# Fitting a nanobody to a Thermus DUF3234 protein

A surface that mixes hydrocarbon with charge poses a problem for a binder, which must cover the nonpolar groups without stripping water from polar ones that it cannot pair. The site on this target, a DUF3234 domain-containing protein from Thermus, was such a surface, with leucine, valine and alanine lying among arginines and glutamates, largely on β-strands. All structures and binding outcomes here were predicted, with no laboratory measurement behind them.

Target sequence: MAPDLSGTWYVLEGDPGEHLVVEALGERLSGIWTSRELAEAFLAHHPHLGMRVSALESRALKEAYLRALGMLQVEAVMVDYRPGTHRAQVARVKDLLEEVRRA

Starting nanobody: QVQLQESGGGLVQAGGSLRLSCAASGTIFSIDIMGWYRQAPGKERELVASIKSGGSTYYADSVKGRFTISRDNAKNTVYLQMNSLKPEDTAVYYCAVLERVRGVRNVLYLYWGQGTQVTVSS

In silico complex, binder last:
Amino acid sequence: MAPDLSGTWYVLEGDPGEHLVVEALGERLSGIWTSRELAEAFLAHHPHLGMRVSALESRALKEAYLRALGMLQVEAVMVDYRPGTHRAQVARVKDLLEEVRRA
Amino acid sequence: QVQLQESGGGLVQAGGSLRLSCAASGTIFSIDIMGWYRQAPGKERELVASIKSGGSTYYADSVKGRFTISRDNAKNTVYLQMNSLKPEDTAVYYCAVLERVRGVRNVLYLYWGQGTQVTVSS
Repeated sequence: MAPDLSGTWYVLEGDPGEHLVVEALGERLSGIWTSRELAEAFLAHHPHLGMRVSALESRALKEAYLRALGMLQVEAVMVDYRPGTHRAQVARVKDLLEEVRRA
Repeated sequence: QVQLQESGGGLVQAGGSLRLSCAASGTIFSIDIMGWYRQAPGKERELVASIKSGGSTYYADSVKGRFTISRDNAKNTVYLQMNSLKPEDTAVYYCAVLERVRGVRNVLYLYWGQGTQVTVSS
């Protein structure tokens, strides 16, 4: 079932404009976590990224994040990804943007 | 949920061939992309090849002309034919798929397997 993305999003950010980008099957992806704990757990497995967990608490912040991903040619995000698992839920940036704008 | 099982790895002499298979099983809706990664010791994983449901393919430069990816949509199985193998092809090869589940809201799932060892001796 799709995760509930109506609450706060936690994302990884570095320097201004810098966001997590990974590759999967030729797709460029970032990450959204529905709790700070989950985002921090991912970051703990990748300490050399030099990034921090940021909370996106408002529709405006979520929309700005999604548009920034578009500028980075990131078309999808992993949702609540846990290191060491063999499955990840993925959402498309365009679908999330429609949902955020409609809310 | 989708489970992936790789097979076909092993030890082979340089210049030889191997064929990898990865069968997807379980509750499967629509598999948009299937592909293969490899990871040699001490190196980052590398996307080797991928194939979309419509037949479109991608190959890493290091394997073009030697490796061929194919899929059997009826069996939800992806294959990697590896010819003219080199010692540099030695790695654990991982299957991965991107599944799309249609519903009130479309949801995507990325799955990957546990890997199969390929060793190419000189």

Numbering is sequential along each chain and follows no antibody scheme. Residues belong to the nanobody unless marked as the target's. Each mutant was made from and compared with the reference, the best design so far, which at first was the starting nanobody.

## 1. p.Ile33Ala, p.Leu108Val, p.Leu110Thr, p.Tyr111Phe

Ile33, in the CDR1 loop, rested on target Leu25. In CDR3, Leu108 lay against target Val90 and Arg92, Leu110 against target Ala24, Leu25 and Val90, and Tyr111 against target Arg87.

Predicted affinity was far lower, and no reliable complex emerged. Shortening three aliphatic side chains probably left the target's nonpolar patch poorly covered.

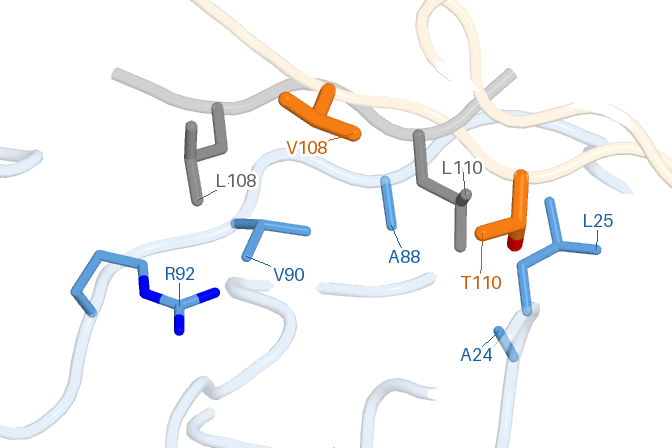
Substitutions p.Leu110Thr and p.Leu108Val, with old side chains gray and new ones orange, beside target Leu25, Val90 and Arg92 in blue. Throughout, dashed lines are the polar contacts of just the one model drawn; the text goes by what most predictions agree on, which may be fewer bonds.

## 2. p.Ala96Tyr, p.Leu98Phe, p.Tyr109Leu, p.Tyr111Asn

Within CDR3, Ala96 contacted target Leu25, which Leu98 only grazed. Tyr109 lay on target Arg87 and Gln89 and hydrogen-bonded to that arginine and the target Met1 backbone. Tyr111 also leaned on the arginine.

This mutant was predicted to bind far worse and could not be placed with confidence. A ring at position 96 may have crowded the interface just as the tyrosine contacts were removed.

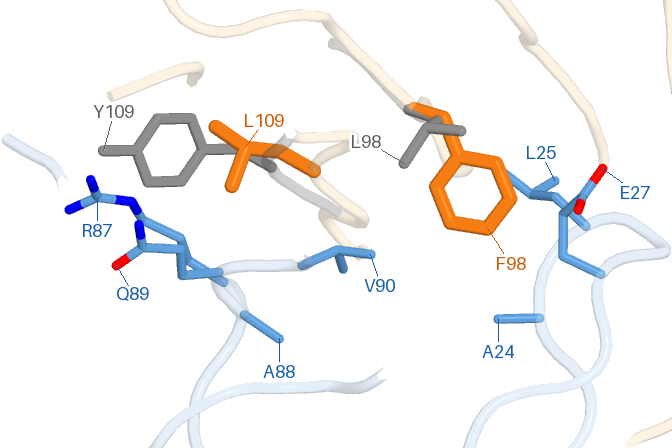
Substitutions p.Tyr109Leu and p.Leu98Phe, overlaid on the reference pose near target Leu25, Arg87 and Gln89.

## 3. p.Val97Pro, p.Tyr109His

Val97 in CDR3 scarcely reached target Leu25, whereas Tyr109 engaged target Met1, Arg87 and Gln89.

The pair was predicted to destabilize the complex greatly, leaving its geometry uncertain. Proline lacks an amide hydrogen and may have distorted the base of the loop, while histidine has a shorter reach than tyrosine.

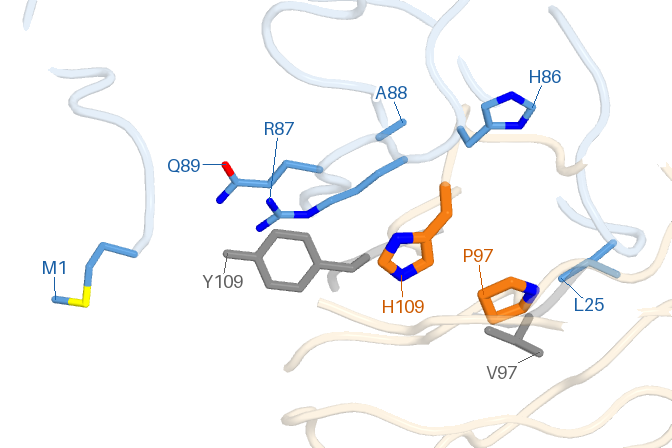
Substitutions p.Tyr109His and p.Val97Pro, overlaid on the reference pose near target Met1, Leu25 and Arg87.

## 4. p.Tyr109Arg, p.Leu110Phe

Tyr109 lay along target Arg87. Its neighbour Leu110 covered the nonpolar patch and paired its backbone with that of target Ala88.

Predicted affinity was much lower, with no dependable binding mode. The new arginine may have repelled target Arg87, and the rigid phenyl ring may have fitted poorly in leucine's place.

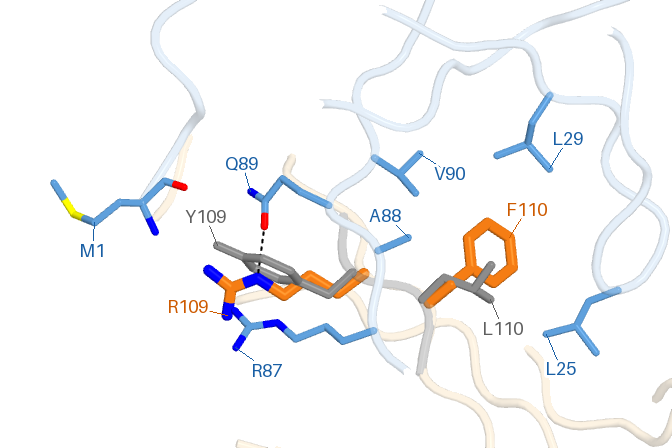
Substitutions p.Leu110Phe and p.Tyr109Arg beside target Leu25, Arg87 and Val90.

## 5. p.Val101Ser, p.Val104Ser

Neither of these CDR3 valines made a lasting contact with the target.

Predicted affinity was essentially unchanged, and the reference was retained. The serines also stayed free of the target, although framework Trp112 lost a hydrogen bond to target His86. These positions apparently tolerated polarity because they lay outside the interface.

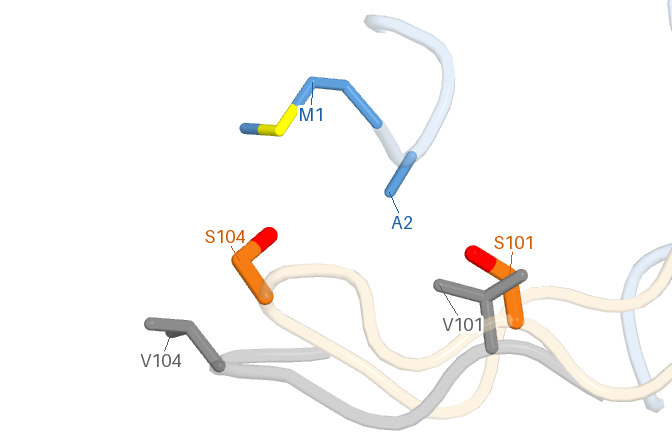
Substitutions p.Val104Ser and p.Val101Ser, shown with target Met1 and Ala2.

## 6. p.Gly35Asn, p.Arg105Asp, p.Tyr109Phe, p.Tyr111Phe

Gly35 in CDR1 brushed target Leu25, Arg105 in CDR3 formed a salt bridge with target Glu99, and both tyrosines contacted target Arg87.

The nanobody was predicted to bind much worse, and its position was unresolved. Likely costs included setting an acid near target Glu99 and deleting the hydroxyl of Tyr109.

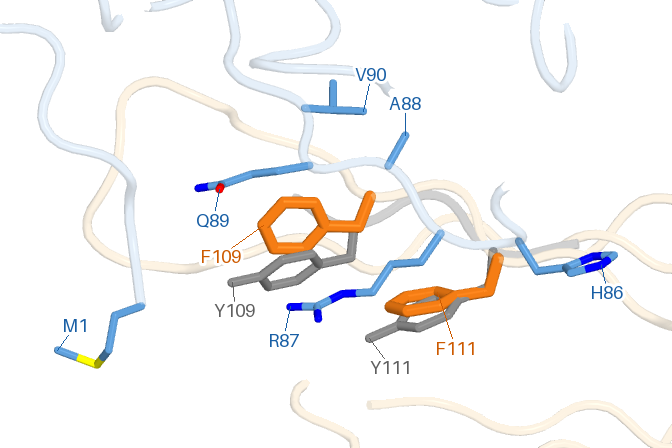
Substitutions p.Tyr109Phe and p.Tyr111Phe, overlaid on the reference pose near target Met1, Arg87 and Gln89.

## 7. p.Ile33Phe, p.Arg105Thr, p.Leu110Asp

Ile33 and Leu110 both touched target Leu25, while Arg105 paired with target Glu99.

These substitutions were predicted to destabilize the complex severely, and no trustworthy contacts could be read. Burying a carboxylate against hydrocarbon is costly, which made Asp110 a plausible cause, though it was not tested alone.

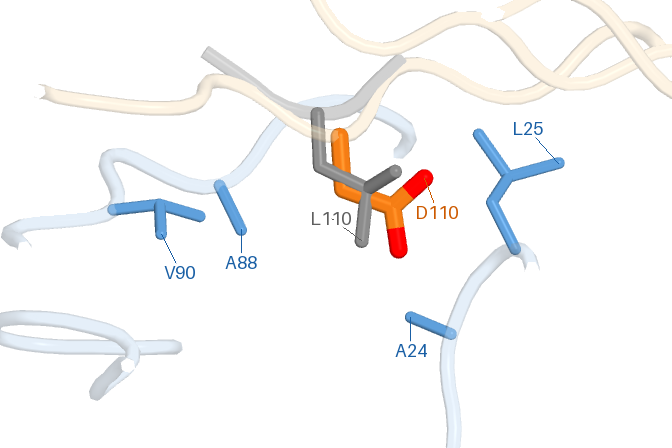
Substitution p.Leu110Asp, overlaid on the reference pose among target Ala24, Leu25, Ala88 and Val90.

## 8. p.Arg105Val, p.Leu108Ser, p.Tyr109Gly

Arg105 bridged to target Glu99, Leu108 met target Val90 through both backbone and side chain, and Tyr109 covered target Arg87 and Gln89.

Predicted affinity was far lower, without a settled orientation. Beyond the loss of charge and packing surface, glycine probably loosened the segment that paired with the target's strand.

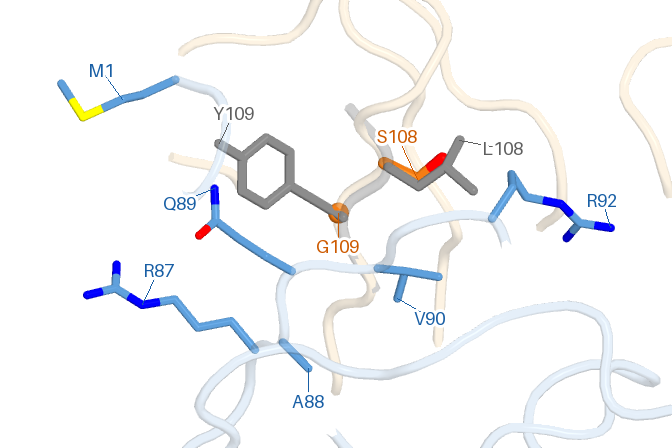
Substitutions p.Leu108Ser and p.Tyr109Gly beside target Arg87, Gln89, Val90 and Arg92.

## 9. p.Gly35Asp, p.Leu98Ile, p.Val107Pro, p.Tyr111Leu

Gly35 and Leu98 skirted target Leu25. Val107 in CDR3 sat against target Ala2 and Gln89, and Tyr111 against target Arg87.

The mutant was predicted to bind far worse and gave no convincing arrangement. An acid near target Leu25, or a proline just before the paired backbone, could have been responsible.

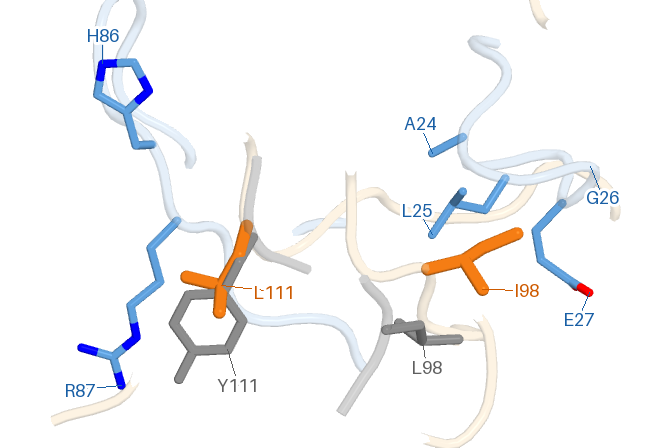
Substitutions p.Tyr111Leu and p.Leu98Ile, overlaid on the reference pose near target Leu25, His86 and Arg87.

## 10. p.Ile31Asn, p.Lys52Arg, p.Val107Ile, p.Leu108Thr

Ile31 in CDR1 and Lys52 in CDR2 had no regular target partners. Val107 touched target Ala2 and Gln89, and Leu108 touched target Val90 and Arg92.

Predicted affinity was much lower, and the interface was undefined. As in mutants 1 and 8, a shorter residue at position 108 may have covered target Val90 inadequately.

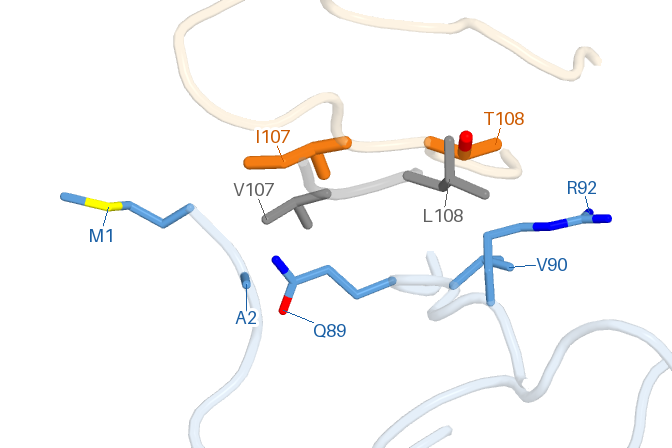
Substitutions p.Leu108Thr and p.Val107Ile beside target Ala2, Gln89, Val90 and Arg92.

## 11. p.Gly35Ser, p.Leu98Lys, p.Tyr109Ile

Gly35 and Leu98 lay at the fringe of target Leu25, while Tyr109 reached target Met1, Arg87 and Gln89.

The combination was predicted to destabilize the complex greatly, with no reliable placement. Isoleucine offers neither a ring nor a hydroxyl, and lysine may have brought charge too near the nonpolar patch.

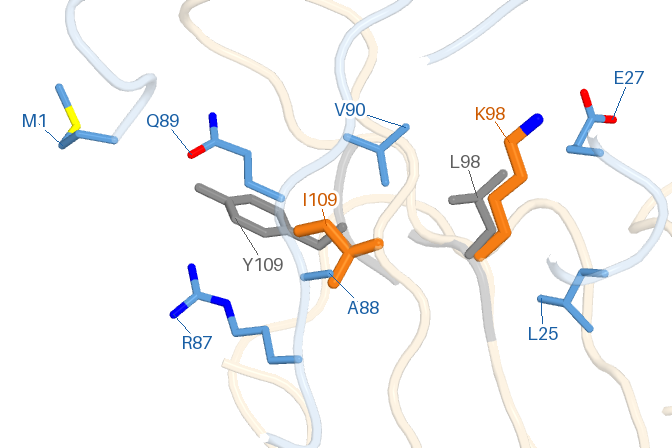
Substitutions p.Tyr109Ile and p.Leu98Lys, overlaid on the reference pose near target Leu25, Arg87 and Gln89.

## 12. p.Arg100Glu, p.Tyr111Val

Arg100 in CDR3 had no persistent target contact, and Tyr111 rested on target Arg87.

Predicted affinity was higher, and this mutant became the reference. Glu100 formed a salt bridge with target Arg92, while Val111 only skimmed target His86 and Arg87. Further salt bridges joined Lys52 to target Glu27 and the nanobody's own Glu99 to target Arg87. Val107 lost its packing with target Ala2, as did Trp112 with target Arg87. Better charge matching plausibly outweighed the lost packing, although neither substitution was isolated.

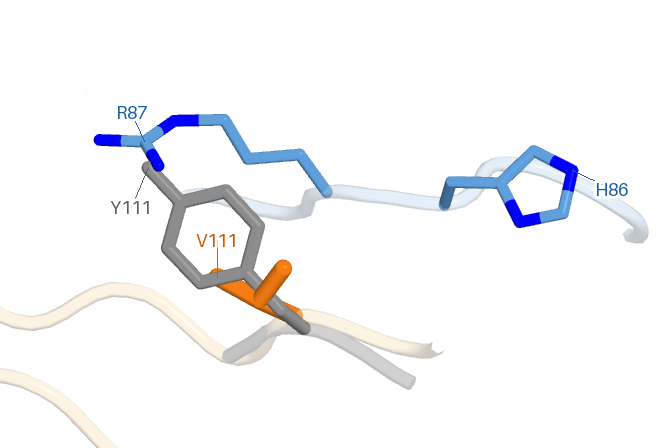
Substitution p.Tyr111Val beside target His86 and Arg87.

## 13. p.Asp32Glu, p.Thr57Ile, p.Val107Ala

Asp32 in CDR1 and Thr57 in CDR2 did not consistently touch the target. Val107 still lay against target Gln89.

The mutant was predicted to bind better and replaced the reference. Glu32 formed a salt bridge with target Arg92, Ile57 remained unengaged, and Ala107 lightly touched target Met1 and Ala2. Tyr109 gained a hydrogen bond to target Gln89. Glutamate's longer reach may have helped, as may the room that alanine left near Tyr109.

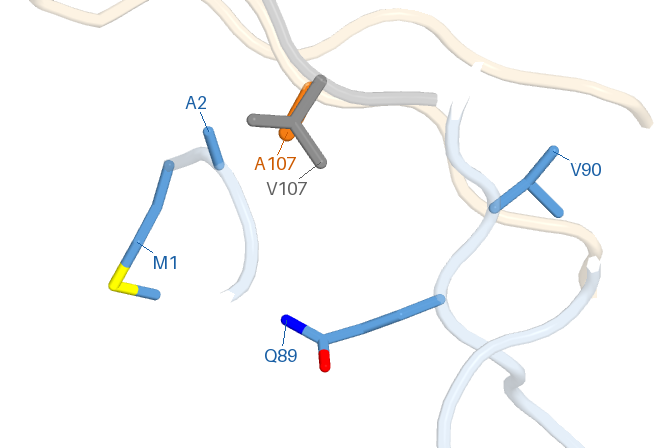
Substitution p.Val107Ala beside target Met1, Ala2 and Gln89.

## 14. p.Gly54Arg, p.Ser56Asn, p.Glu99Val, p.Val101Ser

Gly54 and Ser56 in CDR2 lacked stable target contacts. Nanobody Glu99 formed a salt bridge with target Arg87, which Val101 just brushed.

Together the substitutions were predicted to stabilize the complex, and all were carried into the reference. None of the new residues held a target contact. Trp112 regained packing against target Arg87 but left target Tyr81. Framework Leu47 lost its packing with target Glu23, as did Arg105 with target Glu99. These contacts did not explain the gain.

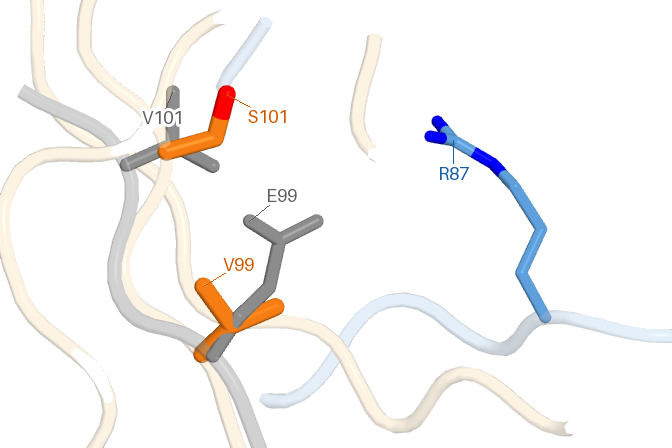
Nanobody substitutions p.Glu99Val and p.Val101Ser, shown with target Arg87.

## 15. p.Glu32Tyr, p.Leu108Ile

Glu32 paired with target Arg92, and Leu108 lay against that arginine and target Val90.

Predicted affinity was lower, so the reference stood. Ile108 preserved leucine's packing partners and backbone hydrogen bond, but Tyr32 hardly reached target Arg92. The missing salt bridge was therefore the likelier cause.

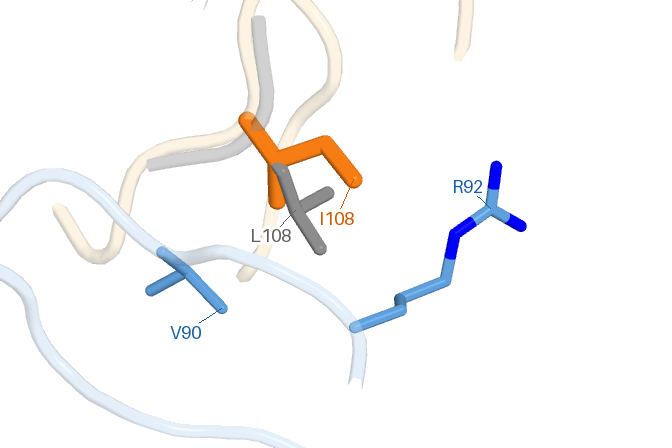
Substitution p.Leu108Ile beside target Val90 and Arg92.

## 16. p.Ile33Val, p.Ser50Asp

Ile33 now contacted target Leu25 and Glu27, while Ser50 in CDR2 grazed target Leu25.

This pair was predicted to bind worse and was not kept. Val33 retained only target Leu25, against which Asp50 also pressed. Leu110 gained contact with target Leu29, but Leu47 left target Leu25 and Lys52 lost its salt bridge to target Glu27. An acid probably suited neither the target's leucine nor its nearby glutamate, and valine's shorter reach may have added to the cost.

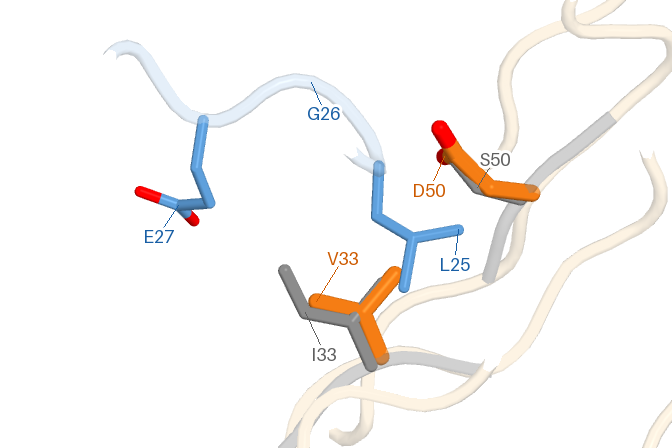
Substitutions p.Ile33Val and p.Ser50Asp beside target Leu25, Gly26 and Glu27.

## 17. p.Glu32Asp, p.Arg54Gly, p.Ala107Val, p.Val111Tyr

Each substitution restored a starting residue. Glu32 had bridged to target Arg92, and Arg54 had no fixed partner. Ala107 had skimmed target Met1 and Ala2, and Val111 target His86 and Arg87.

Predicted affinity was far lower. Yet Asp32 kept the salt bridge, Val107 met target Ala2 and Gln89, Tyr111 lay on target Arg87, and Trp112 gained target Ala88. The contacts did not account for the loss, and added packing was evidently no guarantee of a better prediction.

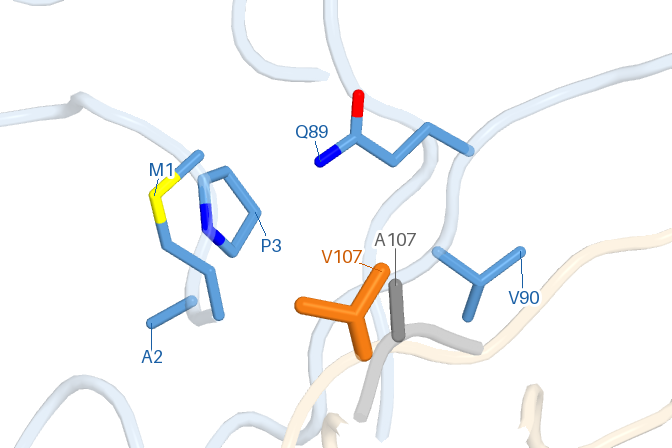
Substitution p.Ala107Val beside target Met1, Ala2 and Gln89.

## What the predictions favor

The best design was mutant 14, which also carried the substitutions of mutants 12 and 13. It had a confidently modelled interface and was predicted to bind far better than the starting nanobody.

Final sequence: QVQLQESGGGLVQAGGSLRLSCAASGTIFSIEIMGWYRQAPGKERELVASIKSRGNIYYADSVKGRFTISRDNAKNTVYLQMNSLKPEDTAVYYCAVLVESRGVRNALYLVWGQGTQVTVSS

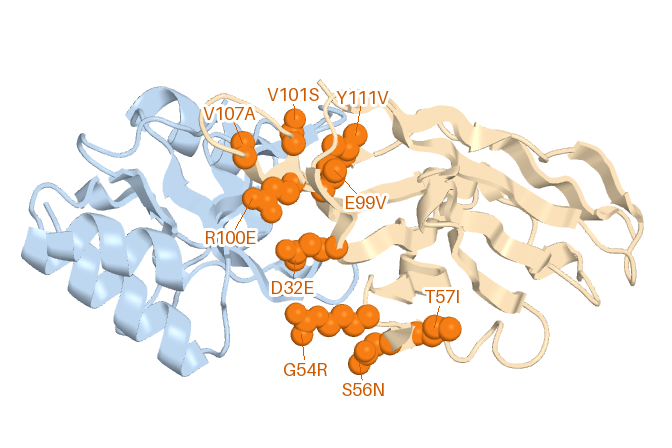
The final complex, with the target pale blue, the nanobody pale orange and side chains that differ from the start as orange spheres.

The predictions favored a binder that paired its backbone with the target's, through Leu108, Leu110 and Trp112 opposite target Val90, Ala88 and His86, respectively. Leucine suited positions 108 and 110, covering target Val90 and its surroundings, and Tyr109 supplied a ring over target Arg87 and Gln89. Ile33, Tyr37, Leu47 and Ala96 enclosed target Leu25 in largely nonpolar surface.

Around this core, the predictions favored complementary charges: Glu32 for target Arg92, Lys52 for target Glu27 and Arg105 for target Glu99. An acid at position 100 and smaller residues at 107 and 111 accompanied gains, though none was a principal contact in the final complex.

The predictions disfavored every mutant that replaced Ile33, Arg105, Leu108, Tyr109 or Leu110, put an acid beside target Leu25, or introduced proline into CDR3. Because substitutions always came in groups, these are patterns to avoid, and the cost of any single change remained an inference.